The starting design is a 121-residue nanobody (VHH) modelled against MT2650, an uncharacterized protein from Mycobacterium tuberculosis. It lies across several target strands and their neighbouring loops. All structures and outcomes here come from predicting and comparing interfaces, not from measurement.

Target: MYPCERVGLSFTETAPYLFRNTVDLAITPEQLFEVLADPQAWPRWATVITKVTWTSPEPFGAGTTRIVEMRGGIVGDEEFISWEPFTRMAFRFNECSTRAVGAFAEDYRVQAIPGGCRLTWTMAQKLAGPARPALFVFRPLLNLALRRFLRNLRRYTDARFAAAQQS

Starting design: QVQLVESGGGLVQPGGSLRLSCAASGRLFRFIRINWVRQPPGKGLEWVSGISSSGRTTTYADSVEGRFTIIRDNDKKMVYLQMTSLKTEDTAVYYCAKGSESGDLRFLHYEGQGTQVTVSS

The two are predicted to dock like this:
């Protein structure tokens, strides 16, 4: 594991690479936070993720930590910099298994709307090392993958919560 | 899924030295940060020291800095606390915990029985 720059919430506005995407979900903000807190849910929608393991006890807050394992053997040690039920959560990498990531943060903003909620997902990153030019060139592909993950999230939450209403 | 078991405590005189051990089980040990916390008799927990997953970054409470050294061996799944120049106020049950090394006890997780350190003449 290699250290990352310990960034705060302002990094989600000032990072060299920002990816911001939205999805409207047919679930409440409370139900979305249930999904975000569920370690078993993350691989079902963010399919690059293979496992999430919380390393802090409940209740969660700014300072809570978790380990996220990803495809290709990539591992992130994440610390929450915001946990505000049911409107916002954000985290940063404290450490990462690759040197290609100098800093990384994600910001999840949740707004109640008629019929459900709107999630705005910001991924912020600062790249490092010799892979930077290639990673820059492939940014549009990364953003397409992030949009696909949000479509997966909608499909997953529709199935998870609609079945309880239809039975 | 990392379980932590403490050992190596005992009775020592002031000015003495002792090394505590924290044995880990589980495959995620090499990815997590580890801390030592202690509970003095009749008092609440206090944070002692923390170490990053690689062992490259260490942090210490002011009361122990310069006297205690935290070390990890990821191949053996071990964390150690080397204590020197021990004082009577170091008497406590010592626990190892996972979570942030920032010293905020709210976000540290420990499950072991701890190991008793008694500093007495």
């Amino acid at each position: 594991m290699y250290p990352c720059e310990r960034v705060g919430l302002s990094f989600t506005e000032t990072a060299p690479y920002l990816f911001r995407n939205t999805v409207d979900l047919a679930i409440t903000p409370e139900q979305l936070f249930e999904v975000l807190a569920d370690p078993q849910a993350w691989p079902r929608w963010a399919t690059v993720i293979t496992k999430v393991t919380w390393t802090s006890p409940e209740p969660f807050g700014a300072g809570t930590t978790r380990i996220v394992e990803m495809r290709g053997g990539i591992v992130g040690d994440e610390e929450f910099i915001s946990w505000e039920p049911f409107t916002r959560m954000a985290f940063r990498f404290n450490e990462c298994s690759t040197r290609a990531v100098g800093a990384f943060a994600e910001d999840y903003r949740v707004q109640a709307i008629p019929g459900g909620c709107r999630l705005t997902w910001t991924m912020a990153q600062k790249l490092a090392g010799p892979a930077r030019p290639a990673l820059f060139v492939f940014r549009p592909l990364l953003n397409l993958a992030l949009r696909r993950f949000l479509r997966n999230l909608r499909r997953y939450t529709d199935a998870r919560f609609a079945a309880a209403q239809q039975s | 899924q990392v379980q932590l078991v403490e050992s190596g405590g005992g009775l020592v005189q002031p000015g003495g030295s002792l090394r505590l051990s924290c044995a880990a089980s589980g495959r995620l040990f090499r990815f997590i940060r580890i801390n030592w916390v202690r509970q003095p008799p009749g008092k609440g927990l206090e944070w002692v020291s923390g170490i990053s997953s690689s062992g490259r970054t260490t942090t210490y409470a002011d009361s122990v800095e310069g006297r205690f050294t935290i070390i990890r061996d990821n191949d053996k799944k071990m964390v150690y606390l080397q204590m020197t120049s021990l004082k009577t106020e170091d008497t406590a049950v010592y626990y190892c915990a996972k979570g942030s090394e920032s010293g905020d006890l709210r976000f540290l997780h420990y499950e072991g029985q701890g190991t008793q350190v008694t500093v007495s003449s």

Numbering is sequential along each chain, with no antibody scheme. Binder L28 rests on target T53, F31 on target M1 and V75, and I32 on target I67, while binder F107 lies along target G61 to T64. Binder R27, R33 and E101 form salt bridges with target E69, D77 and R6, respectively. Each design is compared with the best so far, called the reference.

The first design combines R27Y, F31Y and F107T, changing the residues on target E69, M1/V75 and G61 to T64. Incorporating them is predicted to reduce affinity greatly. Y27 trades the salt bridge for a hydrogen bond and packing, and Y31 keeps the same partners. T107 retains a backbone hydrogen bond to target S56 but covers only G63. Lost ring packing is a plausible cause, though no mutation is isolated.

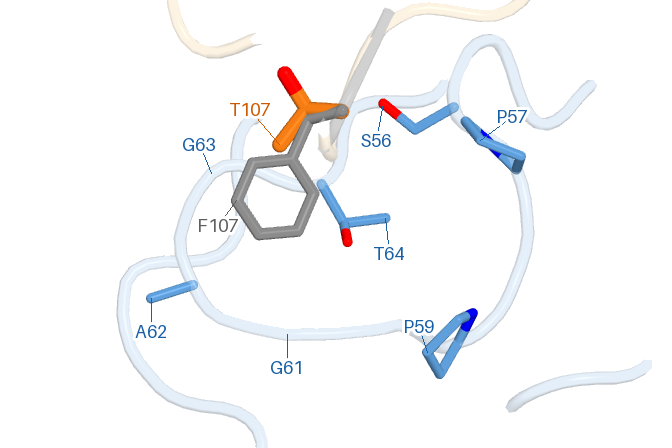
F107T is shown near target S56 and G61 to T64, with the old side chain gray, the new one orange and target residues blue. Dashes in these pictures mark polar contacts in a single prediction; the description keeps to bonds found in a majority of the models.

F31W alone enlarges the ring on target M1 and V75. Assessed in the model, this binder underperforms the reference. W31 touches the same residues, while binder S53 loses its backbone hydrogen bond to target E95. The bulkier indole may nudge the neighbouring loop without adding useful contact.

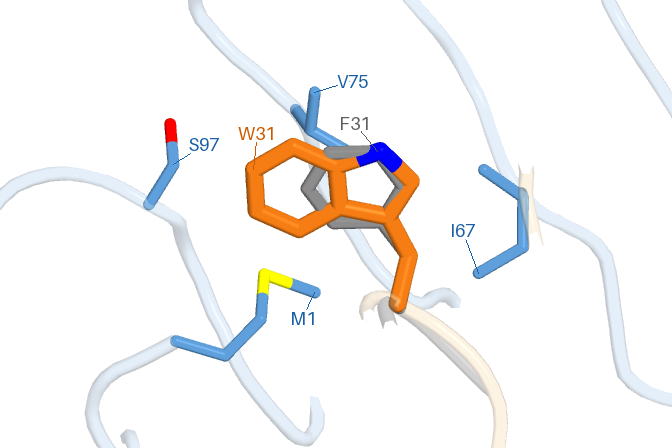
F31W is shown with target M1, I67 and V75.

R56A removes a positive charge close to target R99. Introducing it increases predicted affinity, and this design becomes the reference. A56 grazes target P3. Binder S52 and S54 gain hydrogen bonds to target E95 as S53 loses its backbone bond, and S54 settles against target M1. Relieving the repulsion probably lets this loop sit better.

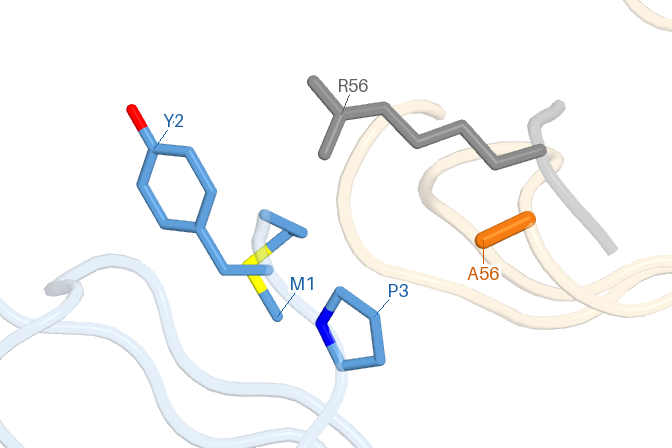
R56A is shown with target M1, Y2 and P3.

Next come I32V, G99D and H109L. I32 rests on target I67, G99 skims target T55, S56 and T65, and H109 skims target T55 and P57. Incorporating all three is expected to cut affinity sharply. The binder can no longer be placed reliably, so contacts cannot explain why. One possibility is that a charged side chain does not fit where glycine sat.

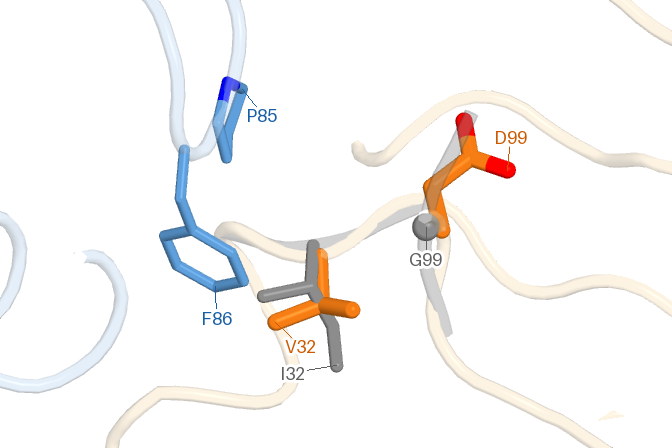
I32V and G99D are shown near target P85 and F86, with the old binder laid onto the new pose.

F31Y is now paired with E101T. In the reference, F31 touches target M1, I67 and V75, and E101 bridges to target R6 and R92 while lying near the like-charged E79. On computed assessment, the pair falls short of the reference. Y31 loses target I67, T101 has no lasting partner, and binder S52 and S54 lose their recent gains. These losses apparently outweigh new salt bridges from binder R33 to target D77 and E79.

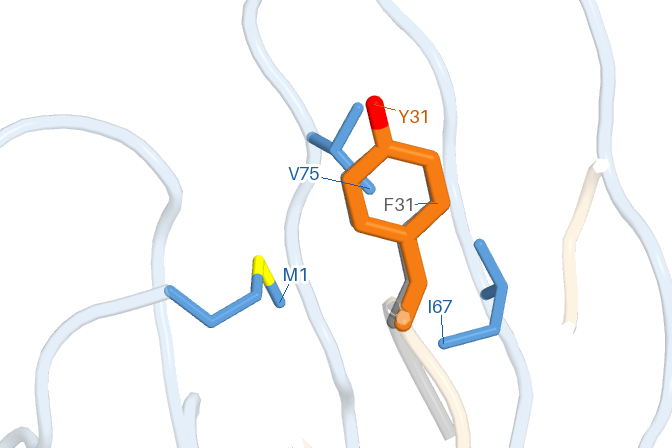
F31Y is shown with target M1, I67 and V75.

Another design combines R33A, S53G and E101S. In the reference, R33 sits near the positive target R6, S53 touches target M1 and E95, and E101 faces target R6, R92 and E79. Introducing these smaller residues raises predicted affinity, and all three join R56A in the reference. A33 brushes target D77, G53 bonds to target E95 through the backbone, and S101 has no steady partner. Binder S100 gains a hydrogen bond to target E79. Removing two like-charge pairings may repay the lost salt bridges, although the credit cannot be divided.

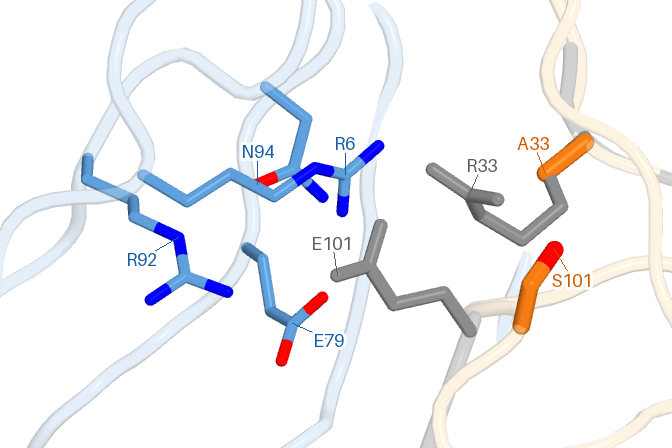
E101S and R33A are shown with target R6, E79, R92 and N94.

K98L replaces a lysine in marginal contact with target T55. Incorporating it is predicted to leave affinity about the same, so it is not kept. Leucine makes equally faint contact, suggesting that the charge here matters little to the interface.

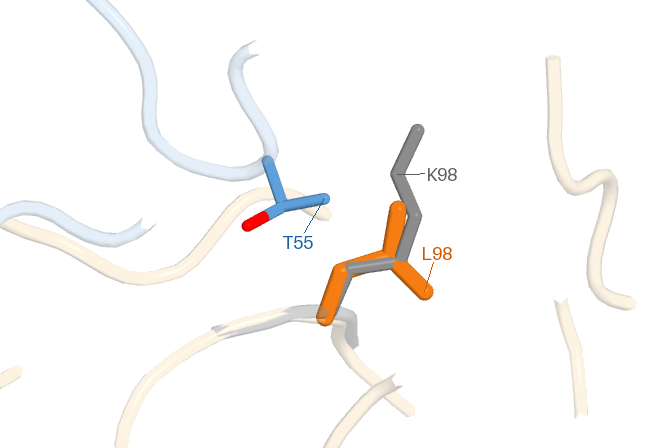
K98L is shown with target T55.

F31Y, A33K and F107S alter the ring on target M1, I67 and V75, the alanine beside target D77, and the ring along target G61 to T64. Assessed in the model, this binder falls far below the reference. It has no dependable pose. Stripping the ring from position 107 is a reasonable suspect, but the other mutations may contribute.

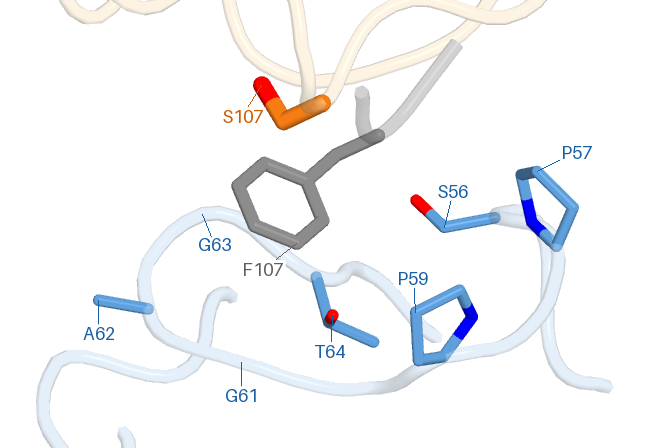
F107S is shown with target S56, P57, P59 and G61 to T64.

L28T and F107Q put polar side chains in place of those covering target T53 and G61 to T64. Introducing them greatly decreases predicted affinity. The pose is again uncertain. Every design replacing F107 has fared badly, consistent with a flat ring suiting this glycine-rich stretch, whose backbone is easy to approach. Each also carries other mutations, however.

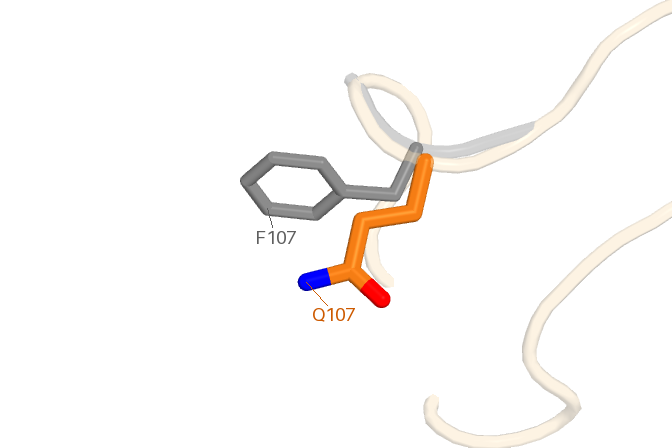
F107Q is shown with the old binder laid onto the new pose and no target residue close enough to draw.

R27K, F31Y and S54W come together. R27 pairs with target E69 near K51, F31 covers the target's hydrophobic M1/I67/V75 patch, and S54 touches target M1 while hydrogen bonding to E95. Incorporating the set is expected to lower affinity steeply. No trustworthy contacts emerge, though tryptophan seems unlikely to reproduce serine's compact bonding.

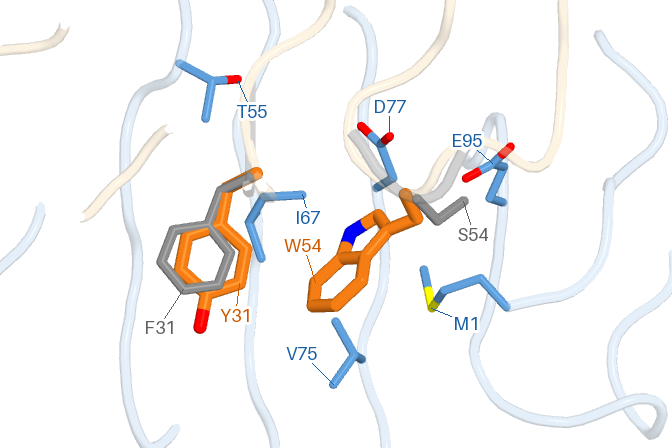
S54W and F31Y are shown near target M1, I67, V75 and E95, with the old binder laid onto the new pose.

S54I changes only that serine beside target M1 and E95. On computed assessment, the binder badly underperforms the reference. Its placement is unresolved, but this time a single mutation is responsible. Isoleucine has no hydroxyl to offer the carboxylate, and its branched side chain may crowd the site.

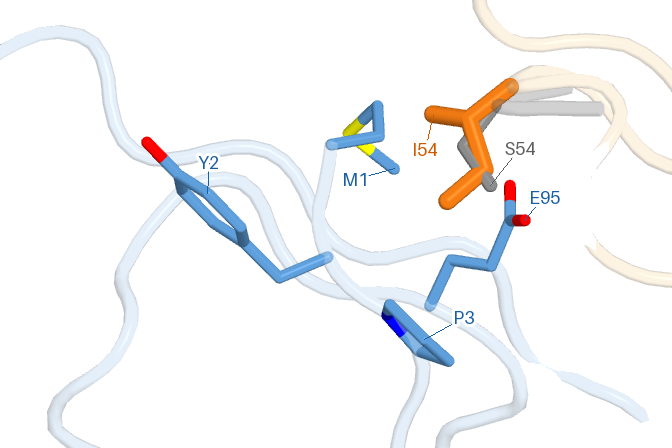
S54I is shown with target M1, Y2, P3 and E95.

S100G removes the side chain that bonds to target E79. Introducing it leaves predicted affinity essentially unchanged, and the reference keeps serine. G100 makes a backbone hydrogen bond to target T65, while binder S101 picks up bonds to target R6, E79 and N94. The new bonds appear to compensate.

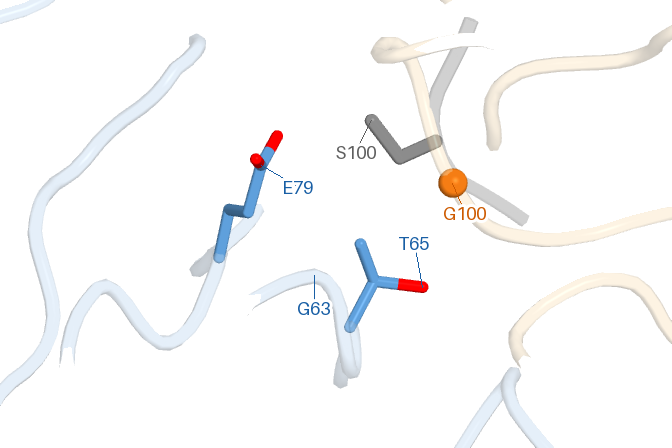
S100G is shown with target G63, T65 and E79.

A33R restores arginine where alanine only brushes target D77. Incorporating it is not expected to alter affinity appreciably, so alanine stays. R33 forms salt bridges with target D77 and E79, but it also approaches target R6, and binder S100 loses its bond to E79. Gains and costs seem to cancel, a reminder to judge a salt bridge together with its surroundings.

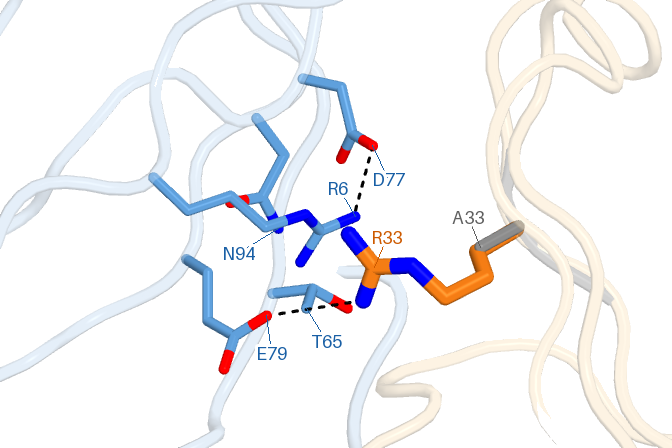
A33R is shown with target R6, D77 and E79.

T58I changes a residue with no steady target contact, and H109A shortens one that skims target T55 and P57. Assessed in the model, this binder slightly outperforms the reference and replaces it. Neither position changes partners, but binder T57 now leans on target R6. A small loop adjustment may explain the gain, which cannot be assigned to either mutation.

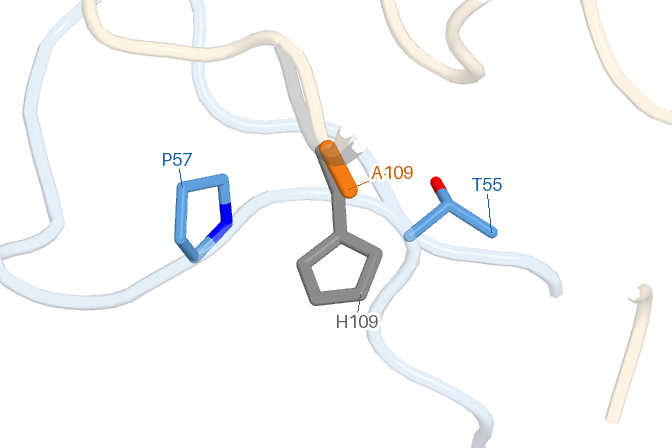
H109A is shown with target T55 and P57.

F31L, S54W and K98L change the residues at target M1/V75, M1/E95 and T55, respectively. Introducing them causes a large drop in predicted affinity. No reliable complex is modelled. K98L was neutral in an earlier reference, so suspicion falls on losing the serine, the aromatic ring, or both.

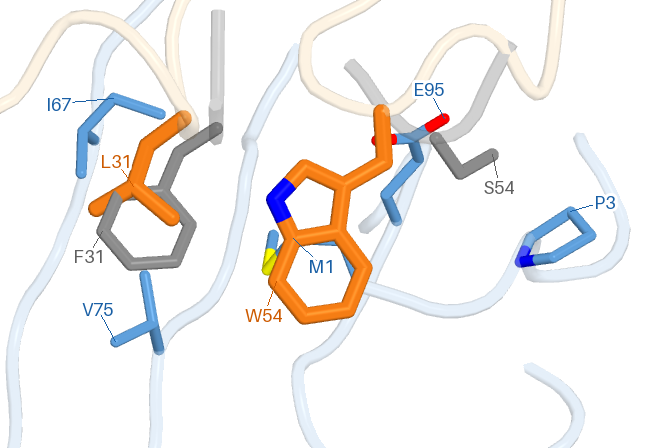
F31L and S54W are shown with target M1, P3, I67, V75 and E95.

S54N, G99M and L108W enlarge the serine at target M1 and E95, the glycine grazing target T55 and T65, and the leucine grazing target P57. Incorporating them is predicted to weaken binding greatly. With no settled pose, the cause stays open. Even polar asparagine may be too large at position 54, or position 99 may lack room for a side chain.

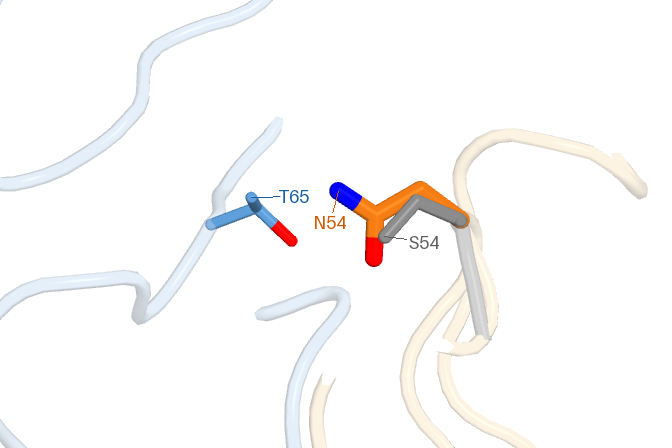
S54N is shown near target T65, with the old binder laid onto the new pose.

The best design overall carries R33A, S53G, R56A, T58I, E101S and H109A. It is predicted to bind far better than the starting design, and its interface is modelled with confidence.

Final design: QVQLVESGGGLVQPGGSLRLSCAASGRLFRFIAINWVRQPPGKGLEWVSGISGSGATITYADSVEGRFTIIRDNDKKMVYLQMTSLKTEDTAVYYCAKGSSSGDLRFLAYEGQGTQVTVSS

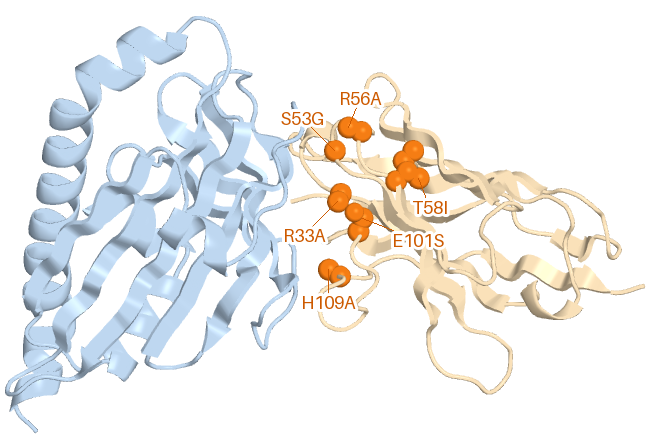
The whole final complex is shown with the target pale blue, the binder pale orange and side chains that differ from the start as orange spheres.

The predictions favor a binder that joins hydrophobic packing to a compact polar loop. Binder F107 covers target G61 to T64 and bonds through the backbone to S56. Binder F31 covers target M1 and V75, flanked by L28 on target T53, I32 on target T55 and I67, and R27 paired with target E69. Binder S52, G53 and S54 supply hydrogen bonds to target E95, with a small, neutral residue preferred at position 56. Binder positions 33, 98 and 100 tolerate the single substitutions tried.

The clearest things to avoid in the binder are arginine at 56, a bulky hydrophobic residue at 54 and tryptophan at 31. Evidence from combined mutations also argues against replacing either F31 or F107, or adding a side chain at G99. Around the mixed charges of target R6, D77 and E79, small neutral residues are expected to serve at least as well as salt bridges.